# Designing an antibody Fv against peptidyl-tRNA hydrolase

The target is peptidyl-tRNA hydrolase: MKKMYIAINSDLNMSPGKVGAQVAHAVYDYLYNKILDTVSCSYETEIIAHELIDLKCDLTSFKNNGDTICILKAKEAQLLKFKEKGYLTIVDRGLTEIPKNSITCVNLGIFNEDEIPSTIKRLRLY

The starting Fv, with heavy (H:) and light (L:) chains each numbered sequentially: VH: QVQLVQSGAEVKKPGSSVKVSCKASGGSSSYSAVSWVRQAPGQGLEWMGSIELRNLKTNYAQKFQGRVTITADESTSTAYMELSSLRSEDTAVYYCARSYKRILIHWGQGTLVTVSS VL: DIQMTQSPSSVSASVGDRVTITCRASQGIGRELNWYQQKPGKAPKLLIYAARYLRSGVPSRFSGSGSGTDFTLTISSLQPEDFATYYCQQGFEGVTFGQGTKVEIK

Predicted complex (target, then binder):
Amino acid sequence: MKKMYIAINSDLNMSPGKVGAQVAHAVYDYLYNKILDTVSCSYETEIIAHELIDLKCDLTSFKNNGDTICILKAKEAQLLKFKEKGYLTIVDRGLTEIPKNSITCVNLGIFNEDEIPSTIKRLRLY
Amino acid sequence: QVQLVQSGAEVKKPGSSVKVSCKASGGSSSYSAVSWVRQAPGQGLEWMGSIELRNLKTNYAQKFQGRVTITADESTSTAYMELSSLRSEDTAVYYCARSYKRILIHWGQGTLVTVSS
Amino acid sequence: DIQMTQSPSSVSASVGDRVTITCRASQGIGRELNWYQQKPGKAPKLLIYAARYLRSGVPSRFSGSGSGTDFTLTISSLQPEDFATYYCQQGFEGVTFGQGTKVEIK
Repeated sequence: MKKMYIAINSDLNMSPGKVGAQVAHAVYDYLYNKILDTVSCSYETEIIAHELIDLKCDLTSFKNNGDTICILKAKEAQLLKFKEKGYLTIVDRGLTEIPKNSITCVNLGIFNEDEIPSTIKRLRLY
Repeated sequence: QVQLVQSGAEVKKPGSSVKVSCKASGGSSSYSAVSWVRQAPGQGLEWMGSIELRNLKTNYAQKFQGRVTITADESTSTAYMELSSLRSEDTAVYYCARSYKRILIHWGQGTLVTVSS
Repeated sequence: DIQMTQSPSSVSASVGDRVTITCRASQGIGRELNWYQQKPGKAPKLLIYAARYLRSGVPSRFSGSGSGTDFTLTISSLQPEDFATYYCQQGFEGVTFGQGTKVEIK
């Protein structure tokens, strides 16, 4: 059964409403990027088709597990390392209660509960 | 069909730099990346880094951070890898590969770089 | 970095044999595992991507399986053109290759 994992920047003082909005951005942008980037790419159409099949299976498993989202926390330095590794990061442009261009959270992806990568496993719950 | 043609073999002295080119023909580039992989004589494959063609964002293996620079020129469909402060252990065949989400799909023919005093 | 360990490092086999190569990741990588074939003096060639899908033009005697940390490449009936070195590669975080498995004629 698959869950989605999102890490919140623990070095920021975000209100509950702000955290909720940032998590919503992380979920939406994850799905948007997975779907749009995949369907917009014309490079290697067979590989794209197989990626869409796998994405459908992953999303179906996630939905069948009740759309479960695990909210974790991590220090900014850890989130920057995730960003450099290509994970989806949410950046606030500074029009709110936190500094401009702050990294607020990272969407770590969807995983089986028993196959969670060690880097995610080490993160504490928010 | 995507074809990648690399620049020719080079002989370099220790302490110098080398810049290898990789010219692509065929295929769209906007959602792909170019990766650079080297192989020392008799050894396995070692990833050096990549450049995403959509946004020119680079990613480097930590071993090469500070010595490698990867660039791309969209107008000529050419990617470049420059390795500085060369040592004898940098003697290898250097491959470029066009990739999608870190799947290295199409490979250049390889460029032998020999570093000797 | 995620380490990829292939086993065995080499295998001696005859035409028609079934060959199995394994690849283990130091942490979970989902299905982001690719397999390459390399013949002497040639660039690597993509065989299998996303752990299980054959690249177009790759013979059906090749198959891949696995998820998480343990992955397998199988050649169901070895042919003369299959004597080569095989590499696994993770694409989950950065790119890391296994050390290679050389398939030799017995």

Every structure and effect described here comes from computational prediction rather than measurement.

## Round 1

What does H:Y31E, in CDR-H1, do to binding?

Result: The mutation is predicted to leave binding about the same, and it is not kept. H:Tyr31 rests against target Ser40 and Cys41, while the glutamate reaches only Cys41. The aromatic ring appears dispensable here.

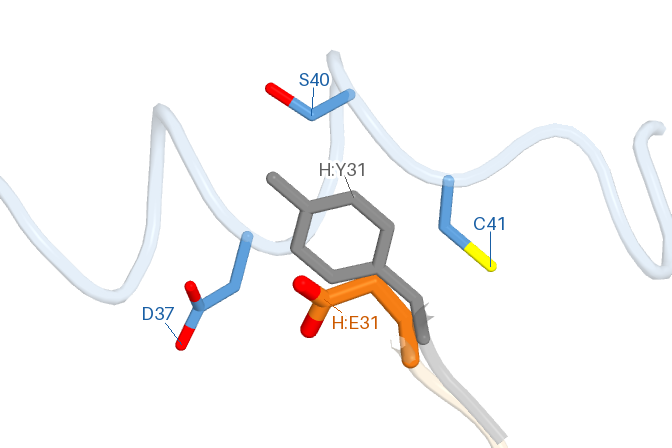
H:Y31E beside target Asp37, Ser40 and Cys41, with the old side chain gray, the new one orange and target residues blue. Here and below, any dashes link polar atoms that lie close in one sampled model; some don't hold up in repeat predictions, and the text doesn't count them.

## Round 2

How does L:R52Y, in CDR-L2, fare?

Result: It is predicted to weaken binding greatly and is discarded. L:Arg52 forms a salt bridge with target Asp54, which the neutral tyrosine only grazes. Farther away, H:Ser32, H:Tyr100 and H:Ile105 lose their packing on target Tyr43, although H:Val2 gains it. The salt bridge may therefore help position the whole Fv.

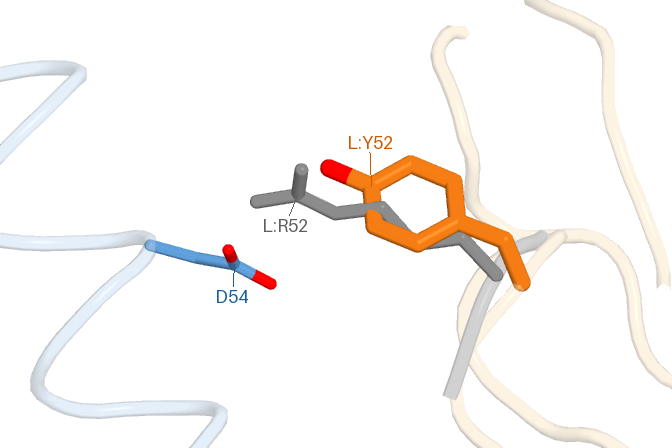
L:R52Y near target Asp54.

## Round 3

What follows from L:F92L, in CDR-L3?

Result: The change is predicted to strengthen binding, and this variant becomes the working design. L:Phe92 lies against target Phe111 and Pro117, whereas leucine retains only Pro117. Meanwhile, target Glu115 gains a backbone-to-backbone hydrogen bond with L:Gly30 and a contact with L:Ser67. A smaller hydrophobic side chain may let the light chain settle closer to this target loop.

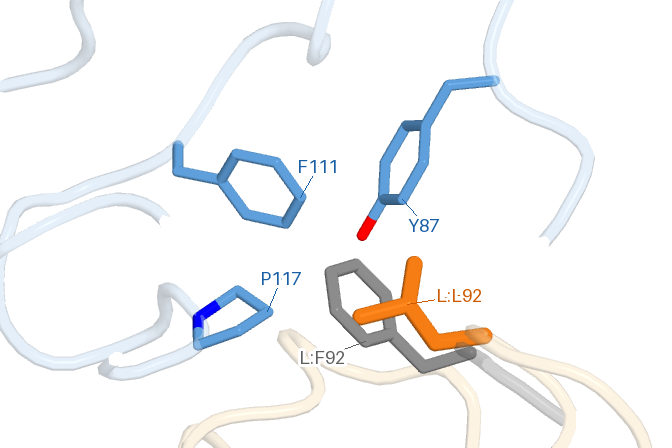
L:F92L with target Tyr87, Phe111 and Pro117.

## Round 4

What is the effect of L:G30A, in CDR-L1?

Result: Alanine is predicted to improve binding and joins the working design. It preserves the glycine's backbone hydrogen bond with target Glu115 and adds packing on target Phe111, though L:Ser67 loses its packing on Glu115. The added methyl group plausibly fills a small gap beside the aromatic ring, and it may also stiffen the loop.

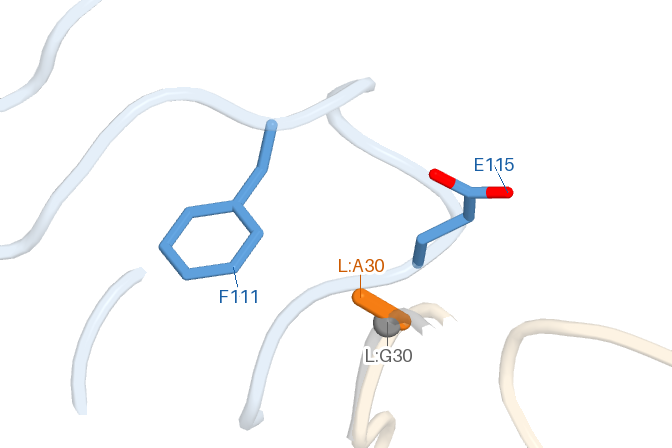
L:G30A next to target Phe111 and Glu115.

## Round 5

What happens with H:R102D + L:Q27R, in CDR-H3 and CDR-L1?

Result: The pair is predicted to impair binding severely, so neither mutation is kept. In the working design, H:Arg102 hydrogen-bonds to the backbone of target Lys85. L:Gln27 sits against target Pro117 and hydrogen-bonds to Ser118, including its backbone.

The variant has no reliable modelled placement, so its contacts are unknown. Aspartate lacks arginine's reach and hydrogen-bond donors, while arginine may be too long for the glutamine's site. Either change, or both, could be responsible.

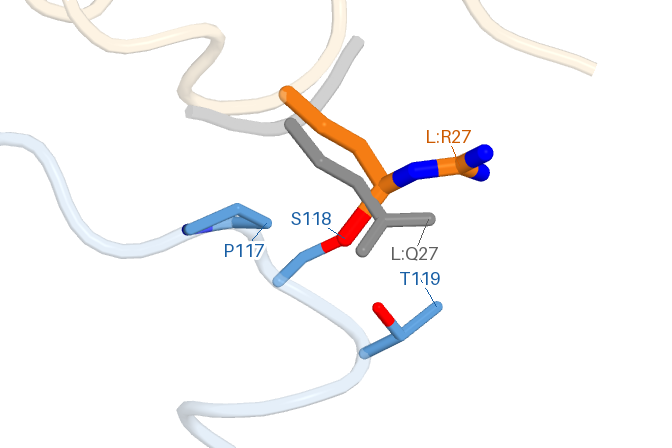
L:Q27R with target Pro117, Ser118 and Thr119.

## Round 6

How does L:I29V + L:E32Y, both in CDR-L1, affect binding?

Result: Together they are predicted to strengthen binding, and both enter the working design. L:Ile29 has a backbone hydrogen bond with target Glu115, which the valine only brushes. L:Glu32 has no consistent partner, and the tyrosine makes glancing contact with target Lys34 and Phe111. H:Tyr100 also loses its packing on target Ile47.

These contacts do not explain the gain. Removing an unpaired charge near a largely acidic surface might help, but neither mutation can be credited alone.

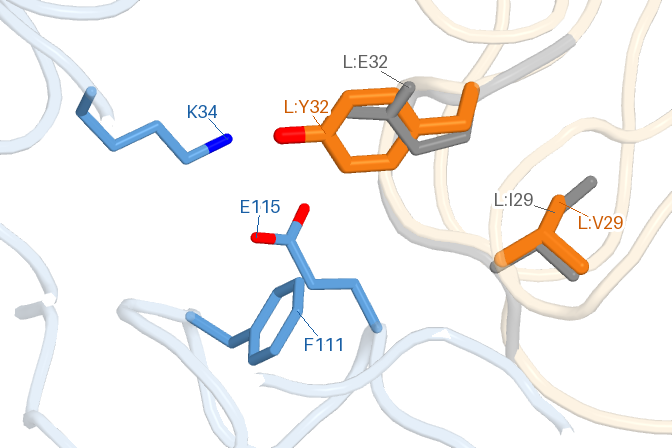
L:I29V + L:E32Y near target Lys34, Phe111 and Glu115.

## Round 7

What comes of L:R55K, in CDR-L2?

Result: Predicted binding is essentially unchanged, and the working design keeps arginine. Both side chains form a salt bridge with target Glu44. Lysine also leans on target Ile47, as H:Tyr100 does once more, without evident benefit. Either positive residue seems to serve.

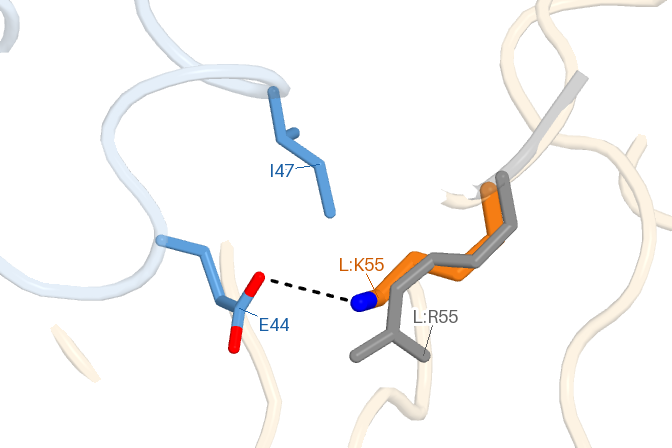
L:R55K with target Glu44 and Ile47.

## Round 8

What if H:Y100W + L:R55K changes CDR-H3 and CDR-L2 together?

Result: The combination makes no appreciable difference to predicted binding and is set aside. H:Tyr100 packs against target Cys41, Tyr43, Ile48 and Glu51, and hydrogen-bonds to Glu51. Tryptophan gives up that bond and trades Tyr43 for Ile47, while neighboring H:Lys101 switches its salt bridge from Glu51 to target Asp37. L:Lys55 again pairs with Glu44 and touches Ile47. The gains and losses appear to balance.

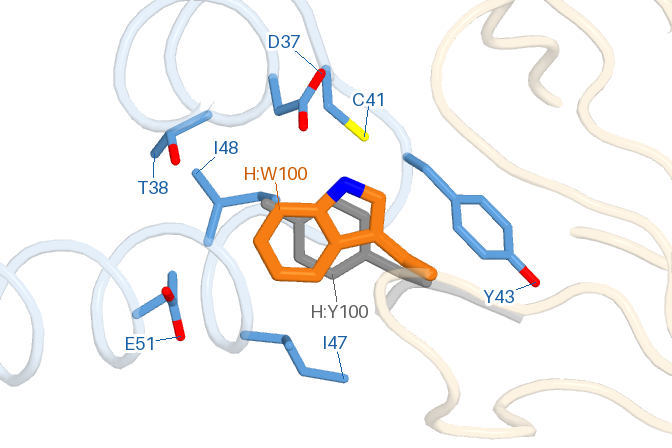
H:Y100W among target Asp37, Thr38, Cys41, Tyr43, Ile47, Ile48 and Glu51.

## Round 9

How does binding respond to H:I103M, in CDR-H3?

Result: The mutation is predicted to be roughly neutral and is not adopted. H:Ile103 only skims target Ile47, whereas the longer methionine packs against it, as H:Tyr100 now does. However, H:Tyr31 loses target Cys41, and H:Arg98 loses both its packing and its backbone hydrogen bond with target Tyr43. Closer contact on the helix seems to be paid for at the adjoining loop.

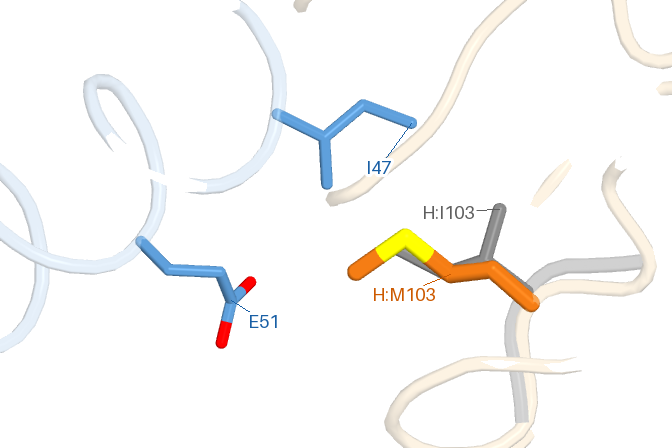
H:I103M beside target Ile47 and Glu51.

## Round 10

What does H:Y100W do on its own?

Result: Binding is predicted to stay much as it is, so tyrosine remains. As in round 8, tryptophan gains target Ile47 but loses Tyr43 and the hydrogen bond to Glu51, and H:Lys101 turns from Glu51 to Asp37. This partly hydrophobic site apparently accepts either aromatic residue, without rewarding the larger one.

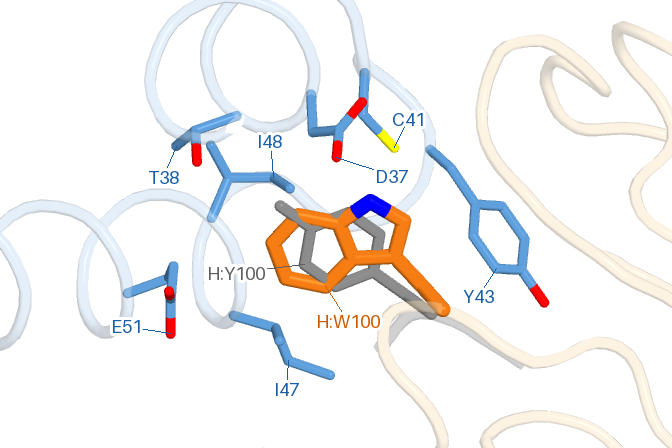
H:Y100W with target Asp37, Thr38, Cys41, Tyr43, Ile47, Ile48 and Glu51.

## Round 11

What is the outcome of H:Y100W + L:A30G, in CDR-H3 and CDR-L1?

Result: This pairing is predicted to weaken binding and is dropped. L:Ala30 packs on target Phe111 and Glu115 and shares a backbone hydrogen bond with Glu115, whereas glycine hardly meets either residue. Tryptophan keeps the tyrosine's packing partners and adds target Ile47, but Glu51 loses both its hydrogen bond from H:Tyr100 and its salt bridge with H:Lys101.

Since H:Y100W alone is about neutral, the return to glycine is the likelier cause, in agreement with round 4.

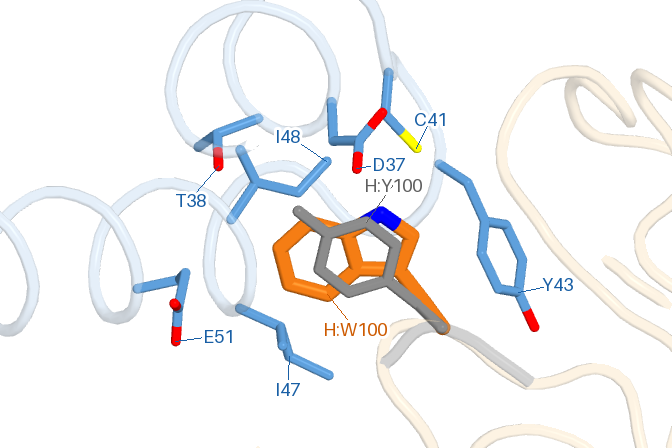
H:Y100W shown against target Asp37, Thr38, Cys41, Tyr43, Ile47, Ile48 and Glu51.

## Round 12

How does L:Y49D + L:E93N, in the framework and CDR-L3, turn out?

Result: The two are predicted to impair binding sharply, and neither is carried forward. L:Tyr49 covers target Ile47 and His50 and hydrogen-bonds to His50. L:Glu93 lies against target Lys85 and Tyr87, forming a salt bridge with the first and a hydrogen bond with the second.

The variant cannot be placed on the target with confidence. Aspartate would remove a ring and bring negative charge toward an acidic helix, while neutral asparagine cannot form the salt bridge. Their separate costs are unresolved.

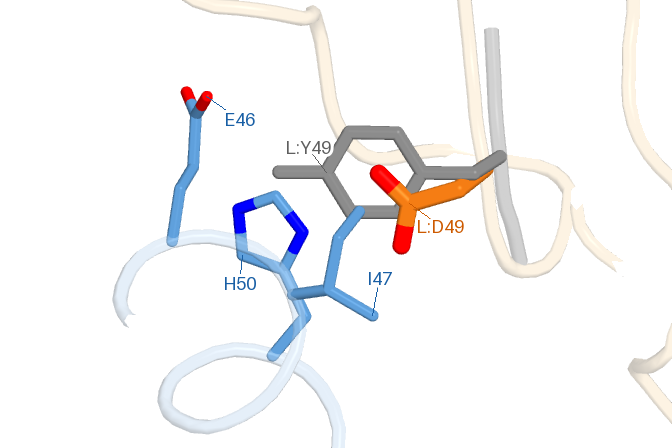
L:Y49D near target Glu46, Ile47 and His50.

## Round 13

What does L:S56K, in CDR-L2, change?

Result: Predicted binding holds about level, and the working design retains serine. L:Ser56 has only marginal contact with target Glu46. Lysine comes near both Glu44 and Glu46 but forms no salt bridge. At this probably exposed position, a complementary charge seems to add little without a steady partner.

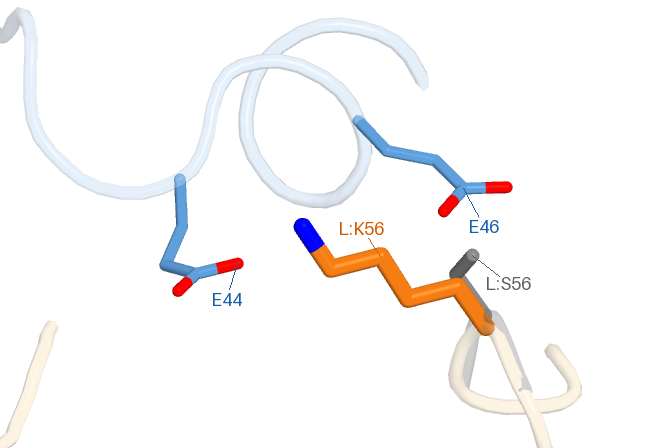
L:S56K beside target Glu44 and Glu46.

## Round 14

What is the effect of L:Y32W, in CDR-L1?

Result: Tryptophan is predicted to weaken binding, so the tyrosine stays. L:Tyr32 lightly touches target Lys34 and Phe111, while tryptophan packs on Phe111 and no longer meets Lys34. The closer packing does not account for the decline, though the bulkier ring may fit the surrounding loops less well.

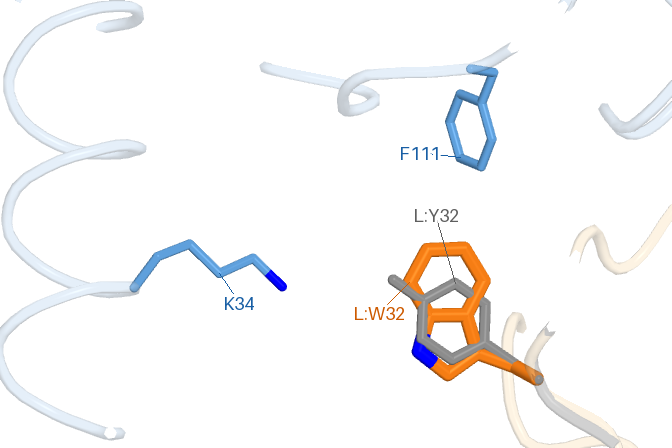
L:Y32W with target Lys34 and Phe111.

## The final design

The best design comes from round 6 and carries L:I29V + L:G30A + L:E32Y + L:F92L. It is predicted to strengthen binding greatly relative to the start, and its interface is modelled with confidence.

Its sequences are: VH: QVQLVQSGAEVKKPGSSVKVSCKASGGSSSYSAVSWVRQAPGQGLEWMGSIELRNLKTNYAQKFQGRVTITADESTSTAYMELSSLRSEDTAVYYCARSYKRILIHWGQGTLVTVSS VL: DIQMTQSPSSVSASVGDRVTITCRASQGVARYLNWYQQKPGKAPKLLIYAARYLRSGVPSRFSGSGSGTDFTLTISSLQPEDFATYYCQQGLEGVTFGQGTKVEIK

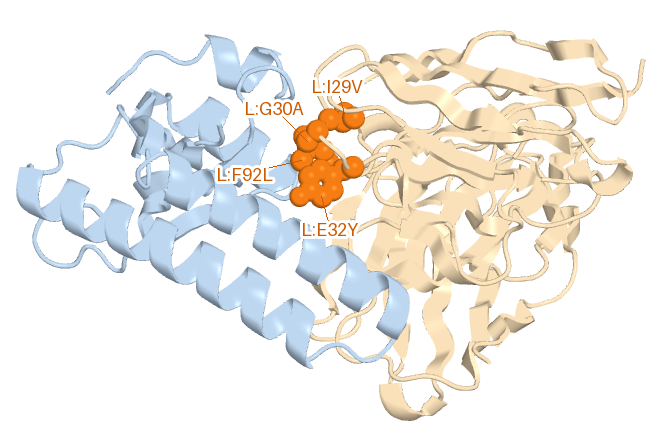
The final complex, with the target pale blue, the binder pale orange and side chains that differ from the start as orange spheres.

## What this target wants from a binder

The predictions favor positive side chains facing the target's acidic residues. L:Arg52 pairs with Asp54, and L:Arg31 with Asp54 and Asp58. H:Arg54 meets Asp37, H:Lys101 meets Glu51, and either arginine or lysine at L:55 suits Glu44.

Aromatic and hydrophobic residues cover the adjoining surface. Tyrosine or tryptophan at H:100 fits beside target Cys41 and Ile48, H:Ile105 and H:His106 lie on Tyr43, and L:Tyr49 and L:Tyr53 meet His50.

Around target Phe111, Glu115 and Pro117, the predictions favor modest size: alanine at L:30 and leucine at L:92, both of which pack on Phe111 in the final design. Valine at L:29 and tyrosine at L:32 are favored as a pair.

The changes to avoid are tyrosine in place of L:Arg52, glycine at L:30 and tryptophan at L:32. It also looks prudent to preserve H:Arg102, L:Gln27, L:Tyr49 and L:Glu93, although these are tested only in pairs. Extra packing or charge alone does not ensure stronger predicted binding.